User: The target is an AHH domain-containing protein from Rummeliibacillus.

Target sequence: MAKVESKSGGKPLQKHHYATNKSKTYTHQLENVTKKYGLELDDTWNKELLPHQGRHPNAYHEYVLDRINEYDAIARGNKEIFLELFEGLKSEVRENPDMLYKEYWLKKK

Starting nanobody, numbered sequentially along the chain: DVQLVESGGGLVQAGGSLRLSCAASGFTLDKYAMYWGRQAPGKGREWVSGIVRDSGVAAYASSVKGRFTISRDNAKNTLYLQMNNLKPEDTALYYCARAYSETPTTGDDYWGQGTQVTVSS

This is the structural model for those sequences.
């Protein structure tokens, strides 16, 4: 029996691509890495319904790209390892939803 | 000079525990992704566990998940692998490596010479 706690309220639950598939600047760079593992950005590994709204800042996308490059350096082509590390990024965002917004990154400068 | 020196290996009975250490010099350990690998007799190299820089996010090969834990102590510039419930199939030369590189070259990880772990039944 699985116990699920969902957060509702505040912002609407909307599909979130952890690694963006809608950025002229970042998507190609992300795909250069994920294609090595046979992963498409619009697949379920990269998506989750989260309480969020609006565009996400470049600093967030840069953080994700940096993490993905690091995961690739560790996993060295092993898809299972890459995805396990990526679950860590997903958990970080779930635990720190403010990362999706500009103010978070301005305060961290 | 980048240097990685592994220690803590030895002979242990099945079911036992060992803690491997990897002392790093020439760089700040938490600025790089790090991993442990192993090579058993008659087999190729096997990735065991890795840890991302700065944070403690880690991943494990399915063969060791739940039994091994990777960690680091930044004050001592040292990476660890805690190995519990050891099995004879864990027998191997264990090495640590610095995975993340700013240089775009294939296979340019830095690695230590390794420490032997032998698990007897």

All structures and binding effects here are computed rather than measured.

Can you tell me whether binding to the target gets worse or better with the nanobody's R53Q variant?

Reply: Far worse, the prediction says. R53, in CDR2, forms salt bridges with the target's D66 and E70 and backbone hydrogen bonds to its R67 and E70. With glutamine, the nanobody has no reliable placement on the target. The shorter, neutral side chain probably cannot replace a positive charge at this acidic patch, and R53 stays.

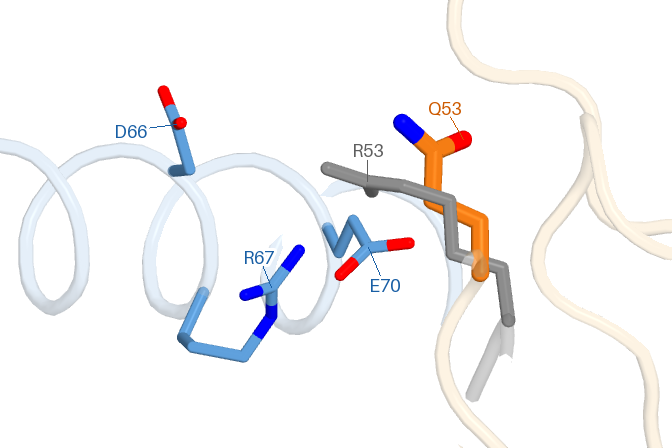
R53Q beside target D66, R67 and E70, with the old side chain gray, the new one orange and target residues blue. Each close-up shows one of several predicted models, with close polar atoms joined by dashes; the discussion ignores those that don't recur across predictions.

User: Does A99P improve binding to the target?

Reply: Yes, predicted binding improves. In CDR3, proline rests against target A73 as alanine does, while the binder's Y100 and T105 gain backbone hydrogen bonds to target R76. Proline restricts the backbone, which may hold the loop in a useful shape. A99P enters the working design.

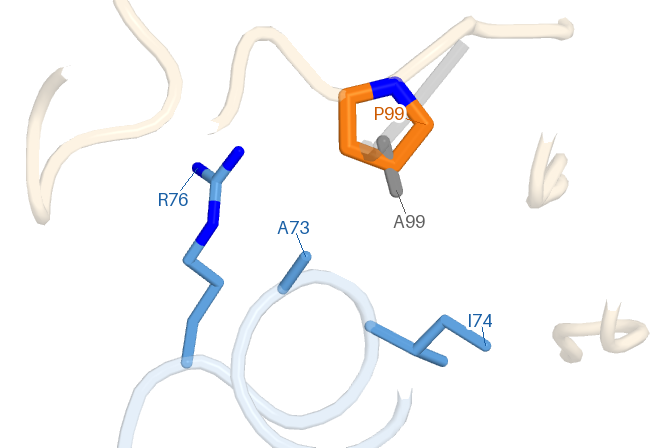
A99P with target A73, I74 and R76.

User: Is the A33N variant an improvement over the working design?

Reply: No, it's a predicted step backward. A33, in CDR1, sits against target E70 and I74, and with asparagine no dependable complex emerges. A larger, polar group may fit poorly so close to the hydrophobic I74. The change is dropped.

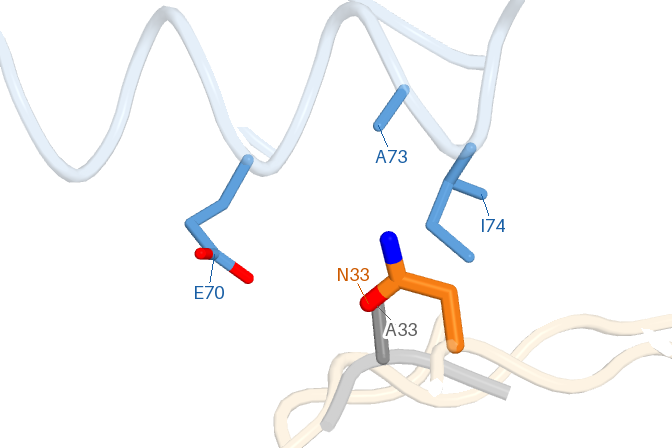
A33N with target E70, A73 and I74.

User: What verdict would you give V52A?

Reply: Favourable; modelled binding goes up. The CDR2 valine presses on target E70 and Y71, whereas alanine only grazes those residues and I74. Lighter contact doesn't itself explain a gain, though less bulk might let neighbouring residues settle better. V52A is carried forward.

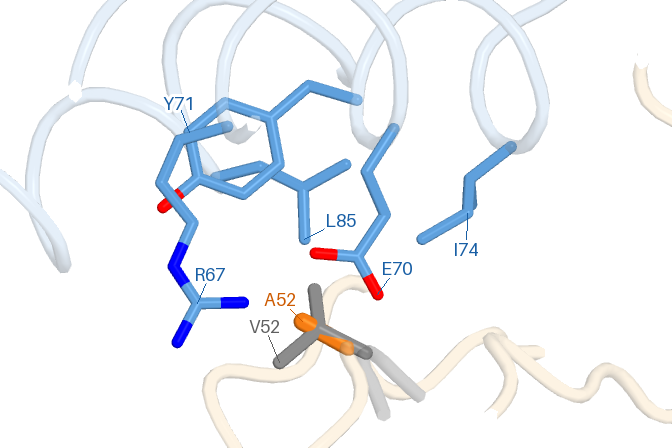
V52A among target R67, E70, Y71, I74 and L85.

User: Does binding get worse or better with D109K?

Reply: Worse, by the prediction. D109, in CDR3, makes a salt bridge with R76 in a target loop, while lysine finds no lasting partner. Backbone hydrogen bonds from binder R53 to target R67 and from binder T105 to target R76 also go. Losing the charge pair is the likely cost, so D109 stays.

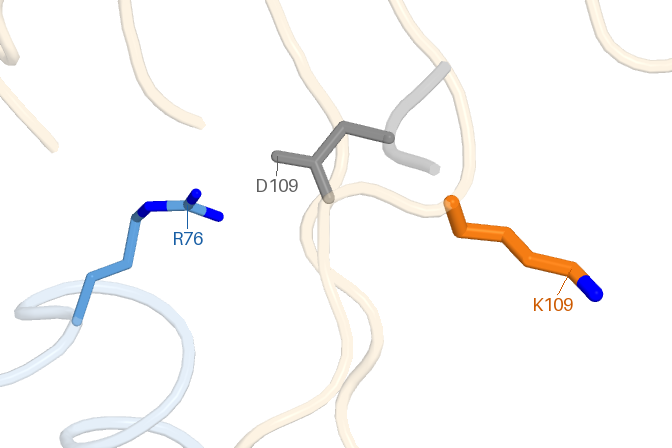
D109K with target R76.

User: Does D109I improve binding?

Reply: No, it makes predicted binding worse. Isoleucine merely brushes target R76, and binder T105 loses its hydrogen bond there. A new salt bridge between binder D54 and target R67 doesn't make up the difference. Since both a positive and a neutral replacement fall short, the aspartate's negative charge seems to matter, and it is retained.

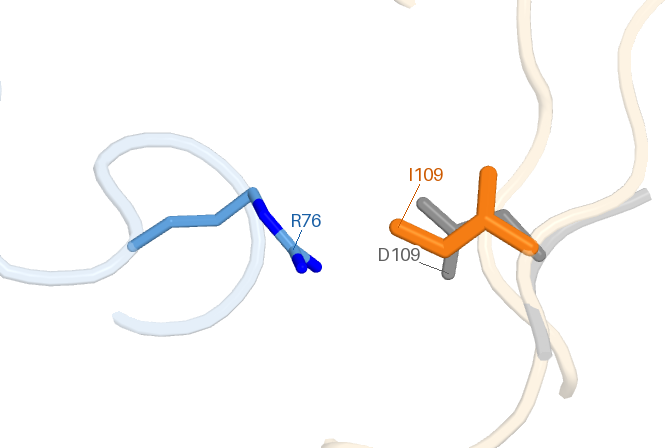
D109I with target R76.

User: Is T103Y an improvement over the working design?

Reply: No, it's computed to be on par. The CDR3 threonine skims target R76, while tyrosine lies against target N69. Meanwhile, binder R53 and T105 lose their backbone hydrogen bonds to target R67 and R76, respectively. The gain and losses may cancel, and T103 stays.

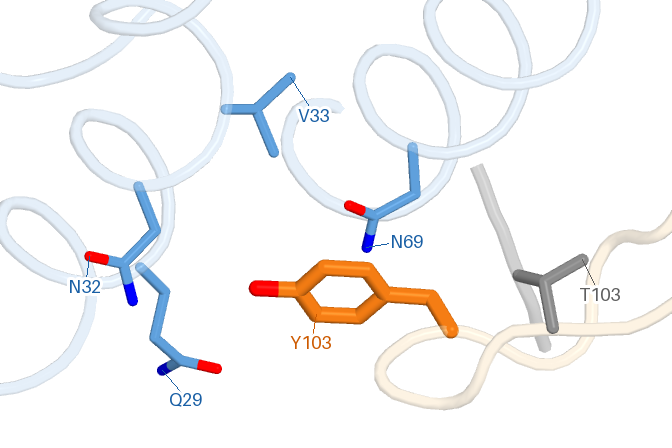
T103Y, with the old binder laid onto the new pose, near target Q29, N32, V33 and N69.

User: What is your verdict on A59R?

Reply: Unfavourable; expected binding falls sharply. A59, in CDR2, nestles against E84 and L85 on a target helix. Arginine could in principle pair with E84, but the variant has no convincing bound arrangement, perhaps because the long side chain lacks room. It is set aside.

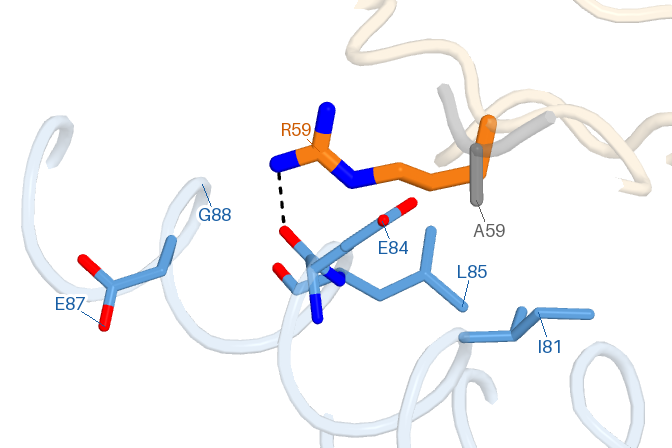
A59R with target I81, E84, L85, E87 and G88.

User: And does binding get worse or better with A59S?

Reply: Far worse in the prediction. Serine still sits against target E84 and L85 and adds a hydrogen bond to E84, while binder T105 loses its bond to target R76. These contacts don't explain so large a drop. Burying a hydroxyl beside leucine may be costly, and together with A59R this suggests a need for something small and nonpolar. A59 stays.

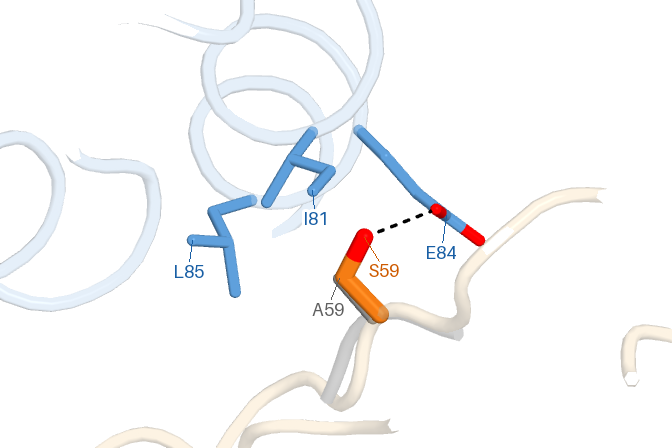
A59S with target I81, E84 and L85.

User: Does P99K improve binding?

Reply: No, it makes modelled binding much worse. Lysine keeps the contact with target A73 but brings a positive charge near target R76, which loses its hydrogen bond from binder T105. Repulsion and a looser loop could both contribute, so the proline remains.

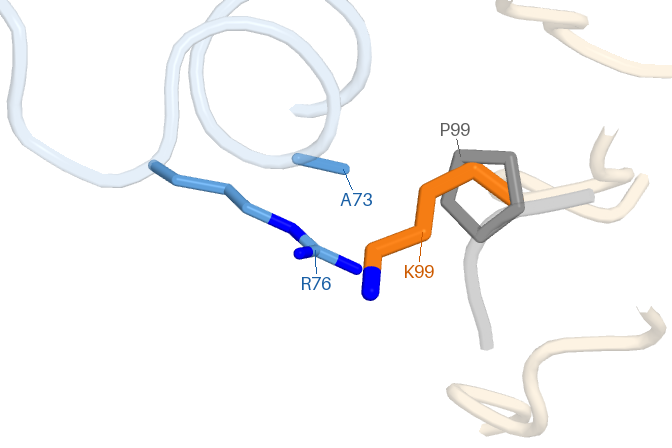
P99K with target A73 and R76.

User: Is V57I an improvement over the working design?

Reply: No, it's predicted to be level. Either side chain at this CDR2 position rests on target L85 and G88, so the extra carbon appears to add little. The bond from binder T105 to target R76 disappears here too, which suggests it isn't essential. V57 is kept.

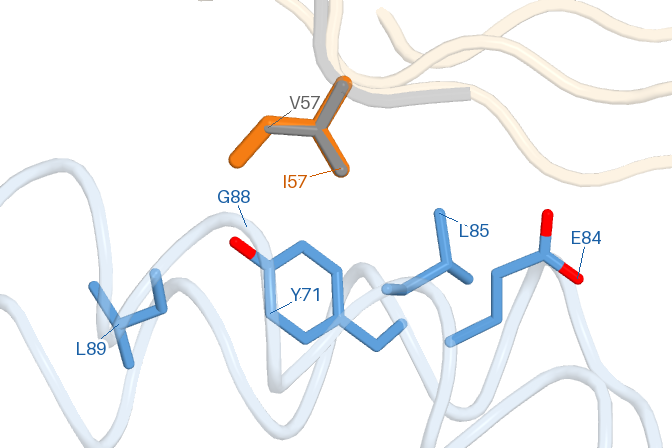
V57I with target Y71, E84, L85, G88 and L89.

User: What verdict would you give A33G?

Reply: Favourable; computed binding goes up. Alanine's packing against target E70 and I74 gives way to a backbone hydrogen bond to E70, and binder P99 takes over from framework W47 in packing against I74. The backbone bonds from binder R53 to target R67 and binder T105 to target R76 are lost. Glycine may let CDR1 approach the helix more closely, consistent with the larger asparagine faring worse. A33G joins the working design.

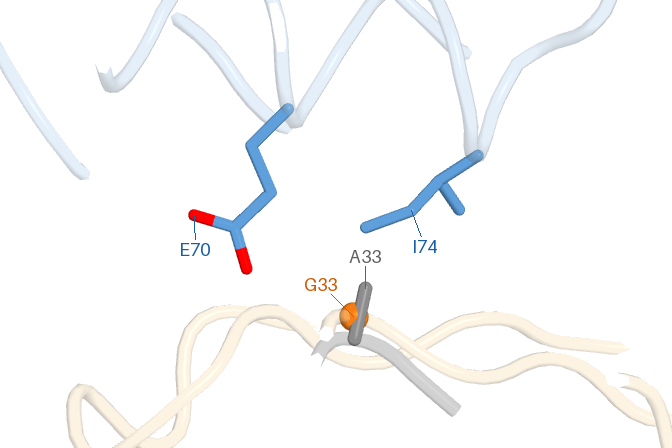
A33G with target E70 and I74.

User: Can you tell me whether binding gets worse or better with R53M?

Reply: Worse, according to the prediction. Methionine preserves the packing and backbone hydrogen bond at target E70 but cannot form the salt bridges with D66 and E70. Binder G33 also loses its bond to E70. Like R53Q, this points to a need for positive charge, so arginine stays.

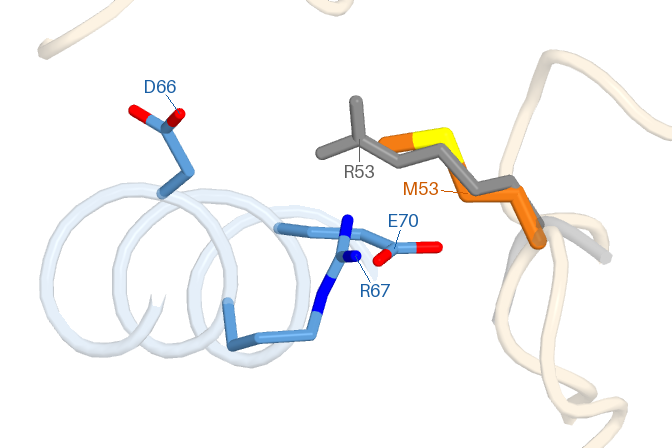
R53M with target D66, R67 and E70.

User: Does G56S improve binding?

Reply: Yes, it is predicted to. G56, in CDR2, has no consistent contact with the target, whereas serine hydrogen-bonds to target R67. A small polar residue suits an arginine's hydrogen-bond donors. That apparently outweighs losing binder G33's bond to target E70 and binder P99's contact with target I74. G56S is carried forward.

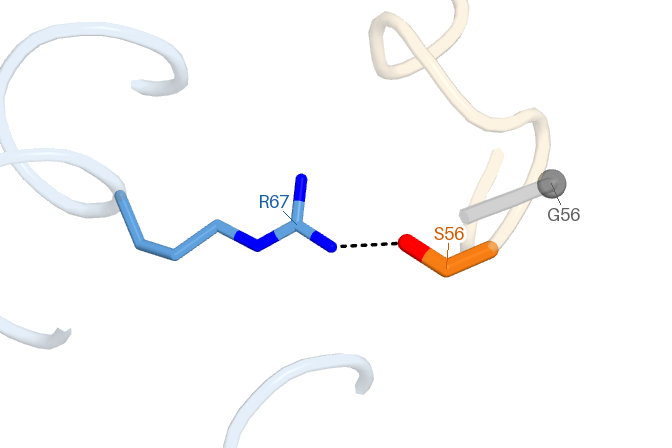
G56S with target R67.

User: Is E102N an improvement over the working design?

Reply: No, modelled binding is on par. The CDR3 glutamate doesn't engage the target in any sustained way, and asparagine only brushes target N69, E70 and A73. The position seems too peripheral for this swap to matter, and E102 remains.

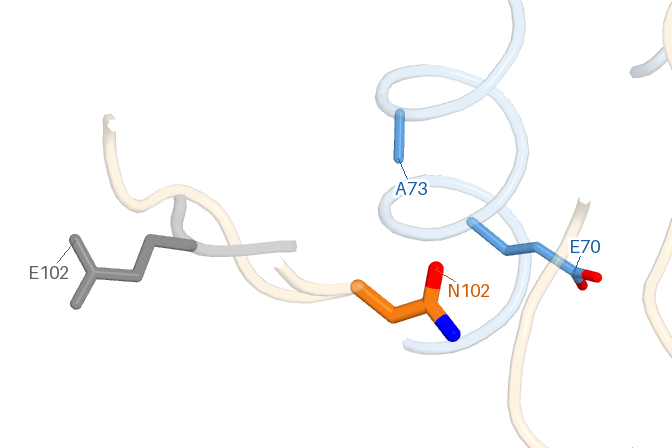
E102N, with the old binder laid onto the new pose, near target E70 and A73.

User: How would you judge V57A?

Reply: Neutral; predicted binding is flat. In the working design, valine covers target Y71, L85 and G88. Alanine keeps Y71 and L85, while binder A59 loses contact with target I81. Taken with V57I, this suggests that nonpolar side chains of several sizes fit here. The change isn't adopted.

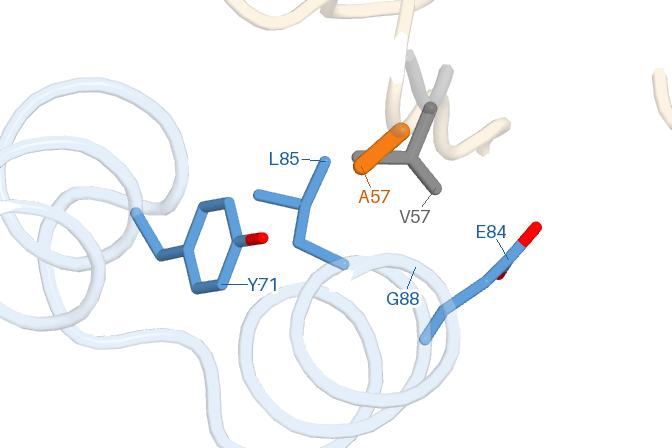
V57A with target Y71, E84, L85 and G88.

User: Does binding get worse or better with Y100A?

Reply: Most likely neither, going by the prediction. This CDR3 tyrosine makes only glancing contact with target A73, and alanine makes none that persists. The ring appears to contribute little to the interface, and the working design is unchanged.

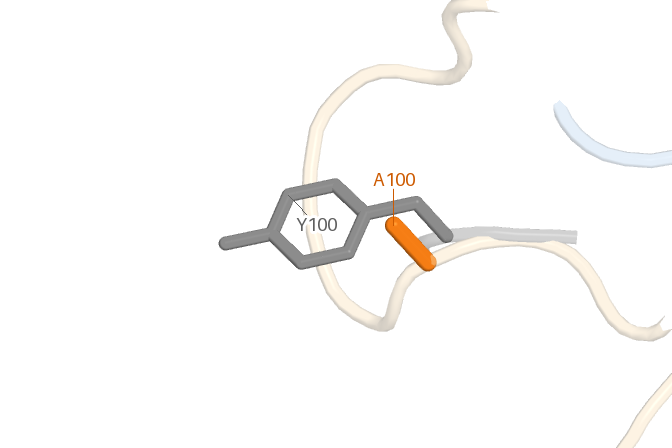
Y100A, with no target residue close enough to be drawn.

User: Does G50K improve binding?

Reply: No, it makes expected binding far worse. G50, in CDR2, just reaches target I74. Lysine leans on I74 and hydrogen-bonds to its backbone, but the nanobody shifts position. Binder Y35 comes off target R76, binder S56 loses its bond to target R67, and binder V57 trades target Y71 for E84. The added bulk probably pushes the surfaces out of register, so glycine stays.

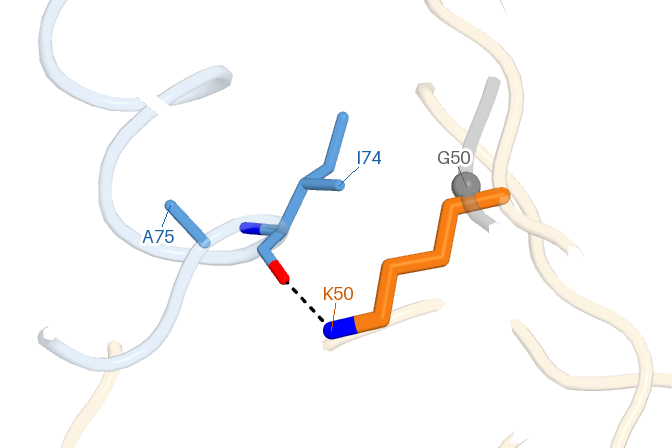
G50K with target I74 and A75.

User: Is G107F an improvement over the working design?

Reply: No, the two are computed to be about equal. Neither glycine nor phenylalanine holds a contact with the target from this CDR3 position, so the ring presumably has nothing to grip. G107 is kept.

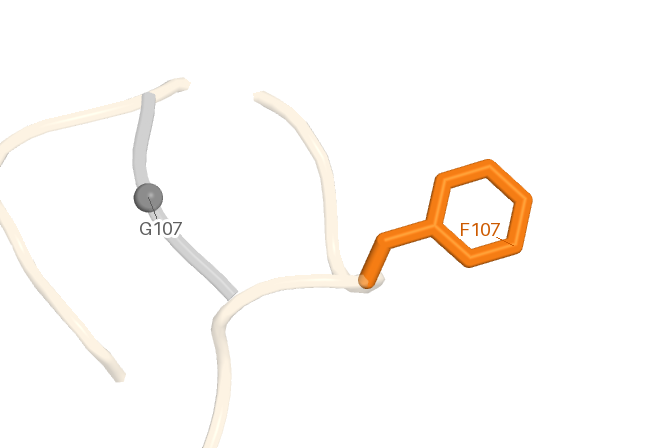
G107F, with the old binder laid onto the new pose and no target residue close enough to be drawn.

User: Which design comes out best, and what does this target want from a binder?

Reply: The best carries A33G, V52A, G56S and A99P. Its interface is modelled with confidence, and its predicted binding is far better than the starting nanobody's.

Final sequence: DVQLVESGGGLVQAGGSLRLSCAASGFTLDKYGMYWGRQAPGKGREWVSGIARDSSVAAYASSVKGRFTISRDNAKNTLYLQMNNLKPEDTALYYCARPYSETPTTGDDYWGQGTQVTVSS

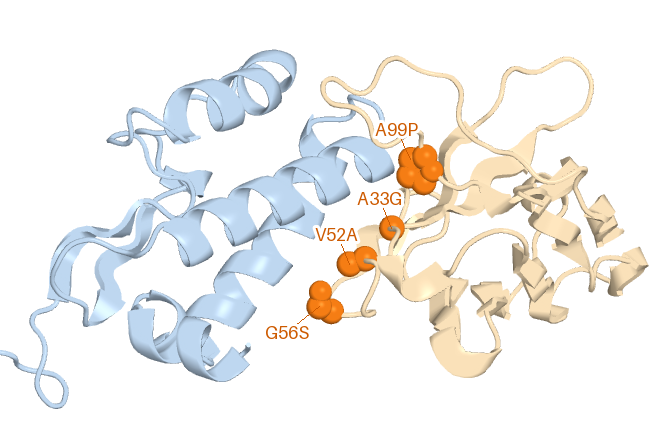
The whole final complex, with the target pale blue, the binder pale orange and the side chains that differ from the start as orange spheres.

The predictions favour complementary charges around a closely fitting patch on the target's helices. Binder position 53 wants arginine for target D66 and E70, and position 109 wants aspartate for target R76. Serine at binder position 56 gives target R67 a polar partner.

Where the surfaces meet closely, the predictions favour compact binder residues: glycine at 33 and 50, alanine at 52 and 59, and proline at 99 against target A73. Position 57 accepts alanine, valine or isoleucine against target L85.

The modelled interface also pairs binder D54 with target R67, binder K65 with target E84, binder Y35 with target R76, and binder W47 with target I74 and I81, though no variant tests these positions.

Expect little from the changes tried at binder positions 100, 102, 103 and 107. To preserve predicted binding, avoid removing the charges at 53 and 109, adding bulk at 33, 50 or 59, making 59 polar, or placing lysine at 99 or 109 near the target's R76.